# Fitting an antibody to a chagasin domain

How do you cover a surface where greasy side chains, charged groups and bare backbone lie side by side? Valines and leucines gain from being buried, but a charge or a backbone carbonyl that loses its water needs a new partner. That was the problem posed by this site, a patch of loops, strands and a little helix on a bacterial proteinase inhibitor I42 chagasin domain-containing protein.

Here was the target: MSVGVPGGYSGWSFDLTSEATGVFREALQGVVGVEYEPFAFATQVVEGVNYSFLAKARPVVPDPQLNVAQVHVFAPLPGQGSPKLEGIEVIQP

And here was the starting antibody Fv: VH: DVQLVESGGGLVQPGGSRKLSCSASGFTFSKYFMHWVRQAPEKGLEWVAYIFLGGVFIYYADTVKGRFTISRDDPKNTLFLQMTSLRSEDTAMYYCVRDSQDEYGAAMAFWGQGTTLTVSS VL: DIVMTQATSSVPVTPGESVSISCRSSKSVESRDGDTQLYWFLQRPGQSPQLLIYRVSNRASGVPDRFSGSGSGTAFTLTISRLEAEDVGVYYCMQGYAIPLTFGAGTKLELK

The two are predicted to dock like this:
Amino acid sequence: MSVGVPGGYSGWSFDLTSEATGVFREALQGVVGVEYEPFAFATQVVEGVNYSFLAKARPVVPDPQLNVAQVHVFAPLPGQGSPKLEGIEVIQP
Amino acid sequence: DVQLVESGGGLVQPGGSRKLSCSASGFTFSKYFMHWVRQAPEKGLEWVAYIFLGGVFIYYADTVKGRFTISRDDPKNTLFLQMTSLRSEDTAMYYCVRDSQDEYGAAMAFWGQGTTLTVSS
Amino acid sequence: DIVMTQATSSVPVTPGESVSISCRSSKSVESRDGDTQLYWFLQRPGQSPQLLIYRVSNRASGVPDRFSGSGSGTAFTLTISRLEAEDVGVYYCMQGYAIPLTFGAGTKLELK
Repeated sequence: MSVGVPGGYSGWSFDLTSEATGVFREALQGVVGVEYEPFAFATQVVEGVNYSFLAKARPVVPDPQLNVAQVHVFAPLPGQGSPKLEGIEVIQP
Repeated sequence: DVQLVESGGGLVQPGGSRKLSCSASGFTFSKYFMHWVRQAPEKGLEWVAYIFLGGVFIYYADTVKGRFTISRDDPKNTLFLQMTSLRSEDTAMYYCVRDSQDEYGAAMAFWGQGTTLTVSS
Repeated sequence: DIVMTQATSSVPVTPGESVSISCRSSKSVESRDGDTQLYWFLQRPGQSPQLLIYRVSNRASGVPDRFSGSGSGTAFTLTISRLEAEDVGVYYCMQGYAIPLTFGAGTKLELK
């Protein structure tokens, strides 16, 4: 992880910390019809933390087509609100 | 302010075709999954179709599968429902609905006013 | 498909009373992360549906605290305390876990 790059994102980490997992779950708890399982993340320090997650996307249907999504979340500073989902991009091969 | 405005309804004969539109404003449209939900006169709500980001994943209720096509034009902030082989059972108010979460994690908090489709000979 | 059942189709009500509306799902609507995807909507006469409660018990923005949701497993309840005249309309539950998304048939509250 590169925390020394000003204004940039860290490298990808495949070791999902409990903090990152908590941020993901809170931001995604309102998503209907699709389950997301994060497997990597990167961070960017701003006034708070921007997270970029890579996640498996599983539509809740019989015989789902699984995909990879990039999930963007903003985690505000403590006391300034809850993590916010900023976007989901389905990554196409 | 989030706004969703449906249009394109009206009277259509059985077997006919119609394309509904939903114009979106007040949010970054390309970042949201979208639904169509319908309500027949004096009846309950029925989910019709769901489109994921970029149009990669699309799902339909069995009652419309093969006849309806959901699509989106993200640069124009517009959701569409192309309907063909219309039947009297398709007569309903059609709502455009934003899936996914506002900043509080609530899905389906934003509904348009609806547009009425009447399929009658 | 997950069937959502609202056993009561209509309830005559008087302003000021407390009212409960039931909803059952035919299967679990809980995601892997433990979030139960159960939603309540109110449709007032001539209006679009309004989200009241998301994920069982969370009030949507602007919804008065007289509306509360509860439940677990496959059985859920919407409770309206100190009902007001503007609360009349049709209440729908919806599951948001599985595709197709499905609604209950609705429970109509009407003034006596």

Every structure and outcome I describe was computed, with binding judged at the predicted interface, and none was measured. Binder residues carry the label VH or VL, and numbering runs sequentially along each chain rather than by an antibody scheme.

## The charged rim and VH CDR3

The first mutant changed VL Arg32 to Ser, in CDR1. The bottom line on this mutation was that predicted binding was essentially unaffected. The arginine had formed salt bridges with target Glu35 and Glu37, but it also lay against the like-charged target Arg58. Serine simply hydrogen-bonded to target Glu35. My reading is that lost attraction and relieved repulsion roughly cancelled. The starting design remained the best design so far.

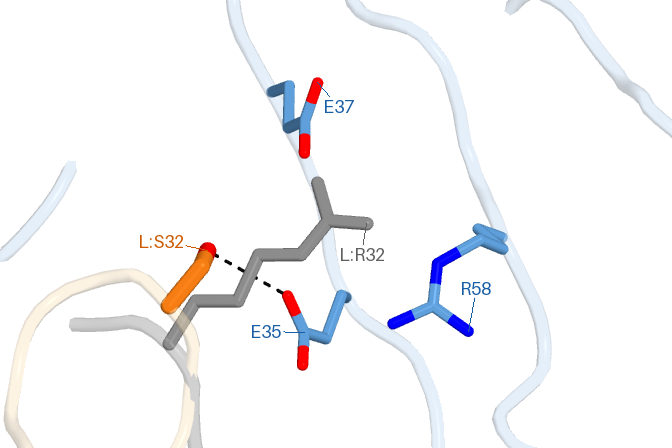
VL Arg32 to Ser beside target Glu35, Glu37 and Arg58, with the old side chain in gray, the new one in orange and target residues in blue. In every panel, a dashed line is a polar contact in that particular model; only those that persist from model to model count as bonds in the text.

The next mutant combined VH Lys31 to Tyr and VH Phe33 to Leu, in CDR1, with VL Tyr97 to Trp, in CDR3. Its predicted grip on the target loosened. The original VH residues had only grazed target Glu86 and Tyr36, respectively, while VL Tyr97 had hydrogen-bonded to target Glu35 and rested against it and Val60. The mutant could not be placed reliably, so there were no new contacts to explain the loss, and it was set aside.

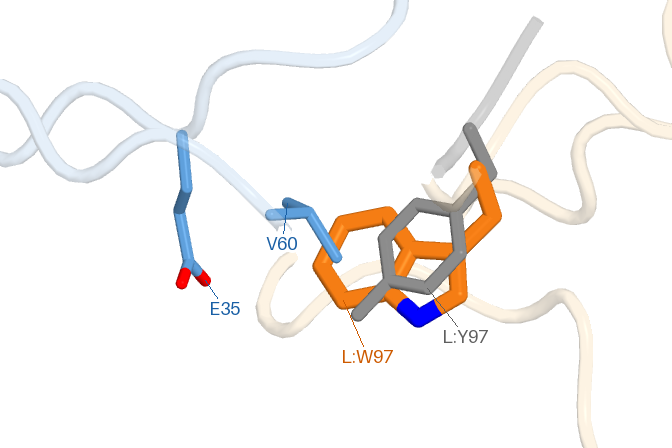
VL Tyr97 to Trp, with target Glu35 and Val60.

Then came VH Asp102 to Asn, in CDR3, and computed binding stayed about level. The aspartate had made no lasting contact, and its neutral counterpart only brushed target Leu85. Elsewhere, the backbone of VL Asp33 lost a hydrogen bond to target Arg25. The charge at VH 102 apparently mattered little at this stage, and the aspartate stayed.

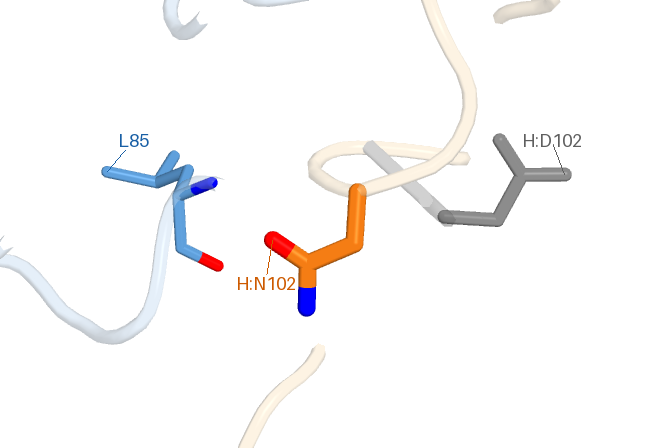
VH Asp102 to Asn, with target Leu85.

In the same loop, VH Gln101 to Val arrived with VH Gly105 to Lys. With the best design so far as the baseline, the pair raised predicted affinity. The glutamine had leaned on target Leu85, whereas valine only skimmed Leu85 and Val31. The glycine had hardly reached target Gly30, but lysine lay along target Gln29 and hydrogen-bonded to the backbone of Glu26 and Pro83. A long side chain tipped with a donor suits such exposed carbonyls, although this mutant could not separate the two mutations.

Meanwhile, VL Asp33 traded its backbone hydrogen bond to target Arg25 for a salt bridge, and VL Arg32 stopped packing against target Arg58. Both mutations were carried forward.

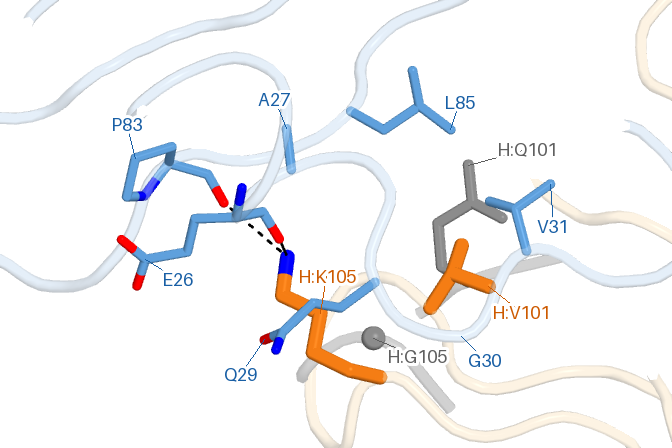
VH Gly105 to Lys and VH Gln101 to Val, with target residues including Glu26, Gln29, Val31, Pro83 and Leu85.

The following mutant took VH Lys105 to Ser. Binding-wise, it was predicted to be impaired. Serine held no stable contact, so the bonds to the target backbone and the packing against target Gln29 disappeared. VL Gln37 gained a hydrogen bond to the backbone of that glutamine, while VH Phe57 came away from target Ala57. This suggested that a polar group here needed lysine's reach, and perhaps its charge. The lysine was retained.

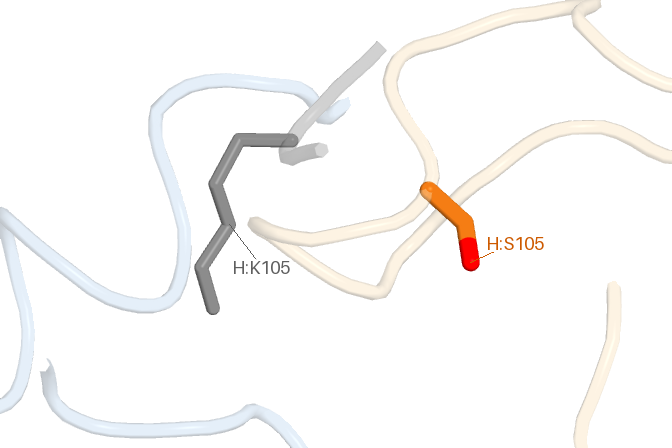
VH Lys105 to Ser, with the old binder laid onto the new pose and no target residue near enough to draw.

## Along the target's Gln29 to Glu35 stretch

Another mutant brought together VH Ala107 to Arg, VL Tyr39 to Thr and VL Arg55 to Trp. Its modelled grip loosened greatly. The alanine had sat against target Val32, the tyrosine had lightly touched target Gly30 and Val32, and the arginine, in VL CDR2, had lain against target Gln29. No dependable pose emerged. Crowding a large charged group against a valine was one plausible cause, but any of the three could have contributed, and none was kept.

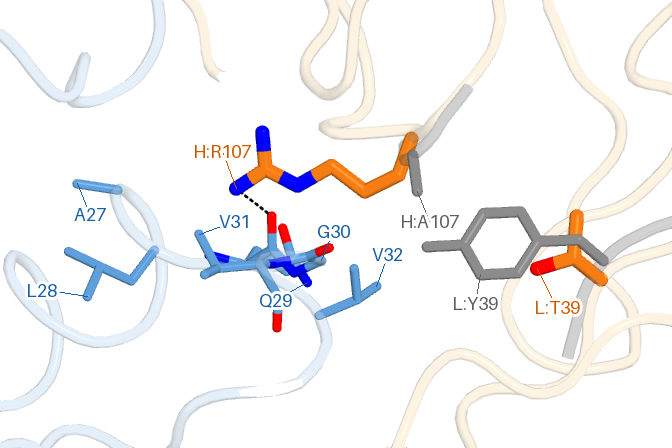
VH Ala107 to Arg and VL Tyr39 to Thr, with the target stretch from Ala27 to Val32.

For VL Tyr97 to Pro, the bottom line was far poorer predicted binding. Tyrosine had offered a hydrogen bond to target Glu35 and a ring to lay against Glu35 and Val60. Proline has neither that reach nor a donor, and it constrains the backbone. Either effect might have mattered, but the mutant's pose was too uncertain to tell. Tyrosine stayed.

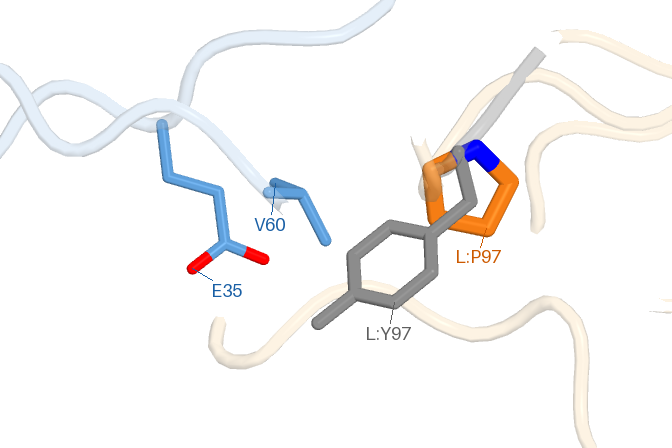
VL Tyr97 to Pro, with target Glu35 and Val60.

Given VL Gln37 to Phe, in CDR1, computed binding dropped sharply. In the best design so far, the glutamine had only grazed target Gly30, Val31 and Val32. Phenylalanine packed against target Gly30 and Val32, and VH Val101 also settled onto Gly30. Notice that the added packing did not explain the result. I would infer that the ring covered backbone groups it could not hydrogen-bond to, as an amide could. The mutation was discarded.

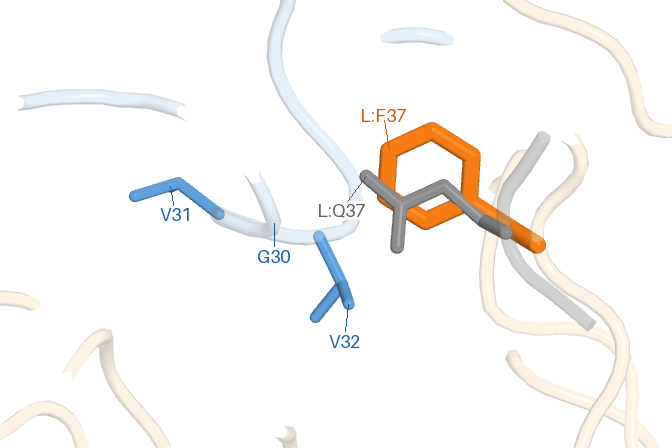
VL Gln37 to Phe, with target Gly30, Val31 and Val32.

Next, VL Arg55 to Ser was paired with VL Gly96 to Leu. Relative to the best design so far, they greatly lowered predicted affinity. The arginine had rested on target Gln29, and the glycine, in CDR3, had bonded backbone to backbone with target Gly33. Such a close approach may have left no room for leucine, but without a trustworthy pose or separate mutants, the blame could not be assigned. Neither went forward.

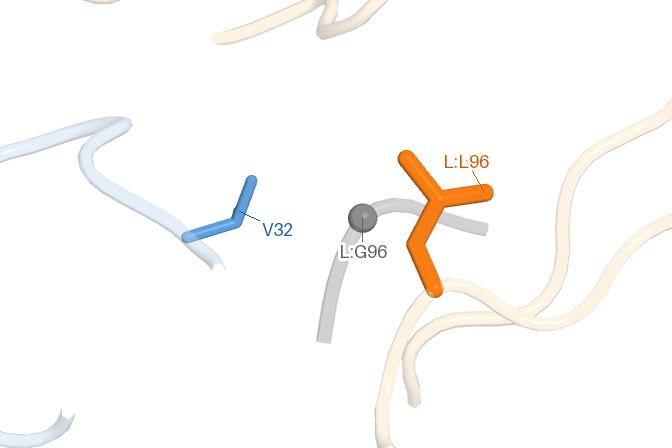
VL Gly96 to Leu, with target Val32.

## VH CDR2 and the surrounding loops

Over in CDR2, a mutant changed VH Phe52 to Thr. In terms of predicted binding, it was improved. The phenylalanine had packed against target Val34, while threonine made no persistent contact. The gains appeared nearby: VH Phe33 met target Ile88, VH Leu53 met target Leu85, and VH Lys31 hydrogen-bonded to the backbone of target Glu86. Removing the ring probably let its neighbors settle against that strand. This became the best design so far.

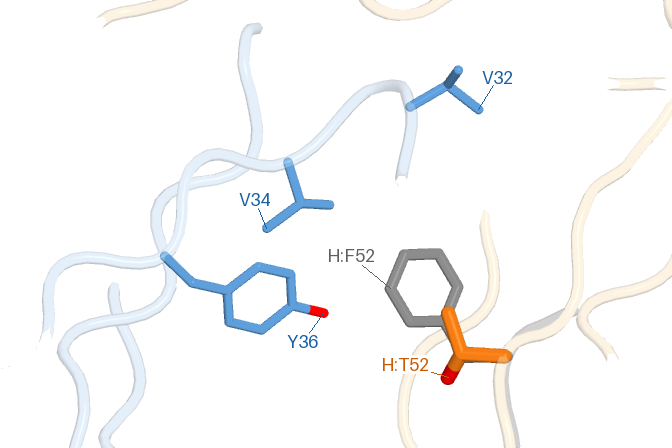
VH Phe52 to Thr, with target Val32, Val34 and Tyr36.

The next mutant carried VL Ser31 to Ile, VL Asp33 to Ala and VL Gly96 to Ala. Its expected grip loosened severely. The serine had scarcely touched target Glu35, the aspartate had formed a salt bridge with target Arg25, and the glycine had held the backbone of target Gly33. No reliable pose was found. Losing the charge or crowding the backbone contact could each have hurt, and all three mutations were dropped.

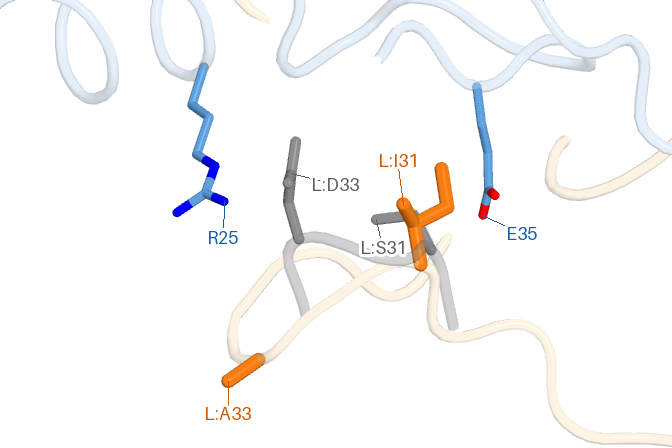
VL Ser31 to Ile and VL Asp33 to Ala, with the mutant laid onto the earlier design's pose beside target Arg25 and Glu35.

With VH Val101 to Met, predicted binding dropped. Valine had just brushed target Val31, whereas methionine packed against both Val31 and Leu85. However, VL Asp35 lost its hydrogen bond and packing with target Gln29. The longer side chain may have bought local contact at the expense of fit elsewhere. Valine remained.

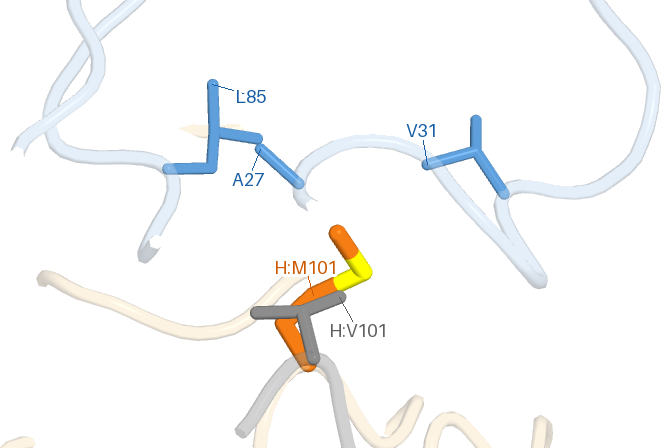
VH Val101 to Met, with target Ala27, Val31 and Leu85.

Given VH Val56 to Ala, back in CDR2, computed binding rose. Valine had touched target Ile88, Glu89 and Val90, and alanine kept Ile88 and Glu89 but let go of Val90. VL Gln37 also lost a hydrogen bond to the backbone of target Gln29. These contacts did not account for the gain, though a smaller residue may have sat more comfortably against the strand. Alanine was carried forward.

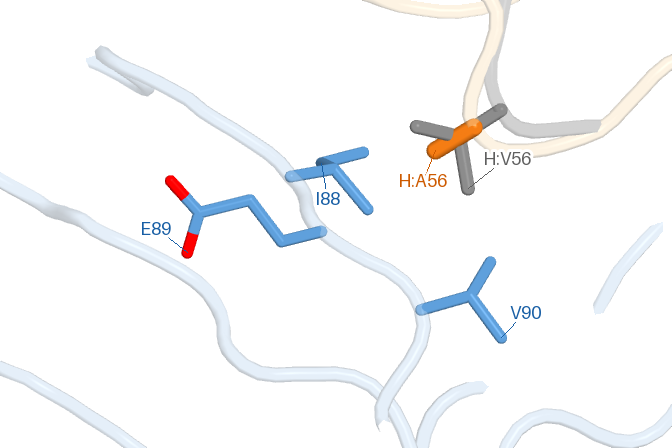
VH Val56 to Ala, with target Ile88, Glu89 and Val90.

## The VL loops facing target Glu35

Then came VL Asp35 to Asn, VL Tyr97 to Arg and VL Ile99 to Leu. Compared with the best design so far, they raised predicted affinity. The aspartate had hydrogen-bonded to target Gln29, and asparagine bonded to that residue's backbone. Arginine replaced tyrosine's hydrogen bond to target Glu35 with a salt bridge, while still lying against target Val60. Leucine preserved isoleucine's packing against target Gly33 and Val61 and its backbone bond with Val60.

Elsewhere, VH Lys105 exchanged its bond to target Glu26 for one to Ser82 and packed against Ala27. VL Gln37 regained the backbone of target Gln29, and the backbone of VL Arg32 released target Glu35. The new salt bridge was an attractive explanation, but no mutant isolated it. All three mutations were kept.

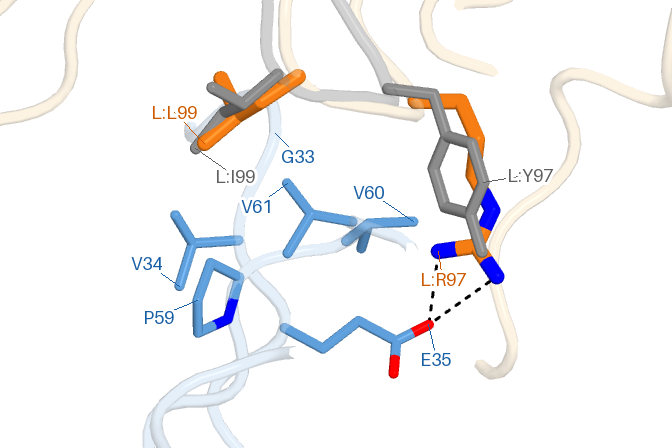
VL Ile99 to Leu and VL Tyr97 to Arg, with target residues including Gly33, Glu35, Val60 and Val61.

Another mutant combined VH Tyr50 to Phe, VL Arg32 to Asp and VL Arg97 to Thr. Binding-wise, it was predicted to be badly impaired. Phenylalanine still packed against target Val32 but lacked the hydroxyl that had bonded to its backbone. Both arginines had formed salt bridges with target Glu35. Now threonine merely skimmed target Gly33 and Val60, while aspartate put a negative charge beside Glu35, despite making a backbone hydrogen bond to it and a salt bridge with target Arg58.

VH Asp102 also lost a salt bridge with target Lys84, and VL Gln37 lost a bond to the backbone of target Val31. Several of these losses probably added up, and the mutant was set aside.

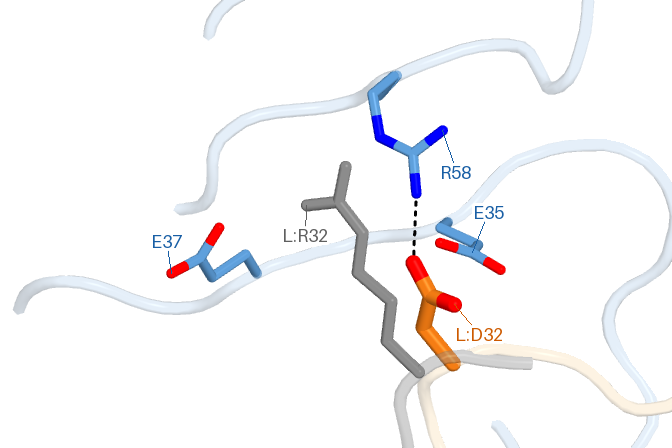
VL Arg32 to Asp, with target Glu35, Glu37 and Arg58.

## The interface as a whole

The best design overall carried VH Phe52 to Thr, VH Val56 to Ala, VH Gln101 to Val, VH Gly105 to Lys, VL Asp35 to Asn, VL Tyr97 to Arg and VL Ile99 to Leu. It was predicted to bind far better than the start, with a confidently modelled interface.

Its sequence was: VH: DVQLVESGGGLVQPGGSRKLSCSASGFTFSKYFMHWVRQAPEKGLEWVAYITLGGAFIYYADTVKGRFTISRDDPKNTLFLQMTSLRSEDTAMYYCVRDSVDEYKAAMAFWGQGTTLTVSS VL: DIVMTQATSSVPVTPGESVSISCRSSKSVESRDGNTQLYWFLQRPGQSPQLLIYRVSNRASGVPDRFSGSGSGTAFTLTISRLEAEDVGVYYCMQGRALPLTFGAGTKLELK

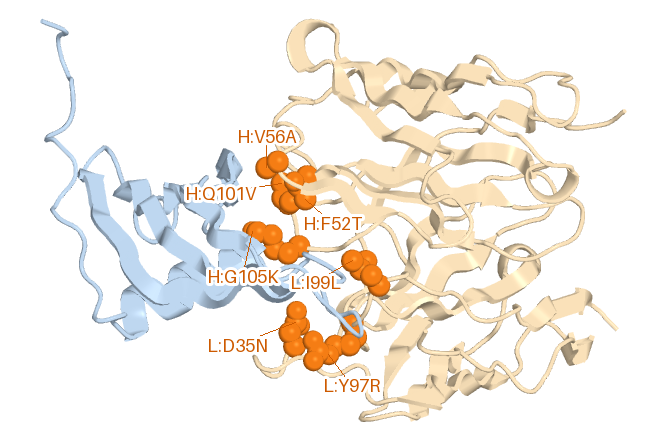
The whole final complex, with the target in pale blue, the binder in pale orange and side chains that differ from the start as orange spheres.

So what did this target want? The predictions favored a hydrophobic VH face, with VH Phe33, Leu53, Phe57 and Tyr59 covering target residues such as Val31, Val34, Leu85, Ile88 and Val90. Beside them, smaller side chains did better: threonine over phenylalanine at VH 52, alanine over valine at VH 56, and valine over methionine at VH 101.

For the target's exposed backbone, the favored design supplied hydrogen-bonding partners: a long lysine at VH 105, tyrosine at VH 50, amides at VL 35 and 37, and the main chain of VL Gly96 and VL Leu99. At VL 97, the predictions favored a side chain that could both pair with target Glu35 and lie against Val60, as arginine and tyrosine did.

They disfavored proline at VL 97, phenylalanine at VL 37 and a short serine at VH 105. More tentatively, because those mutations came in groups, they argued against enlarging VL Gly96 or VH Ala107, or placing an acid beside target Glu35. Overall, the predictions favored giving polar groups a partner and leaving the loops room to settle over adding bulk for extra contact.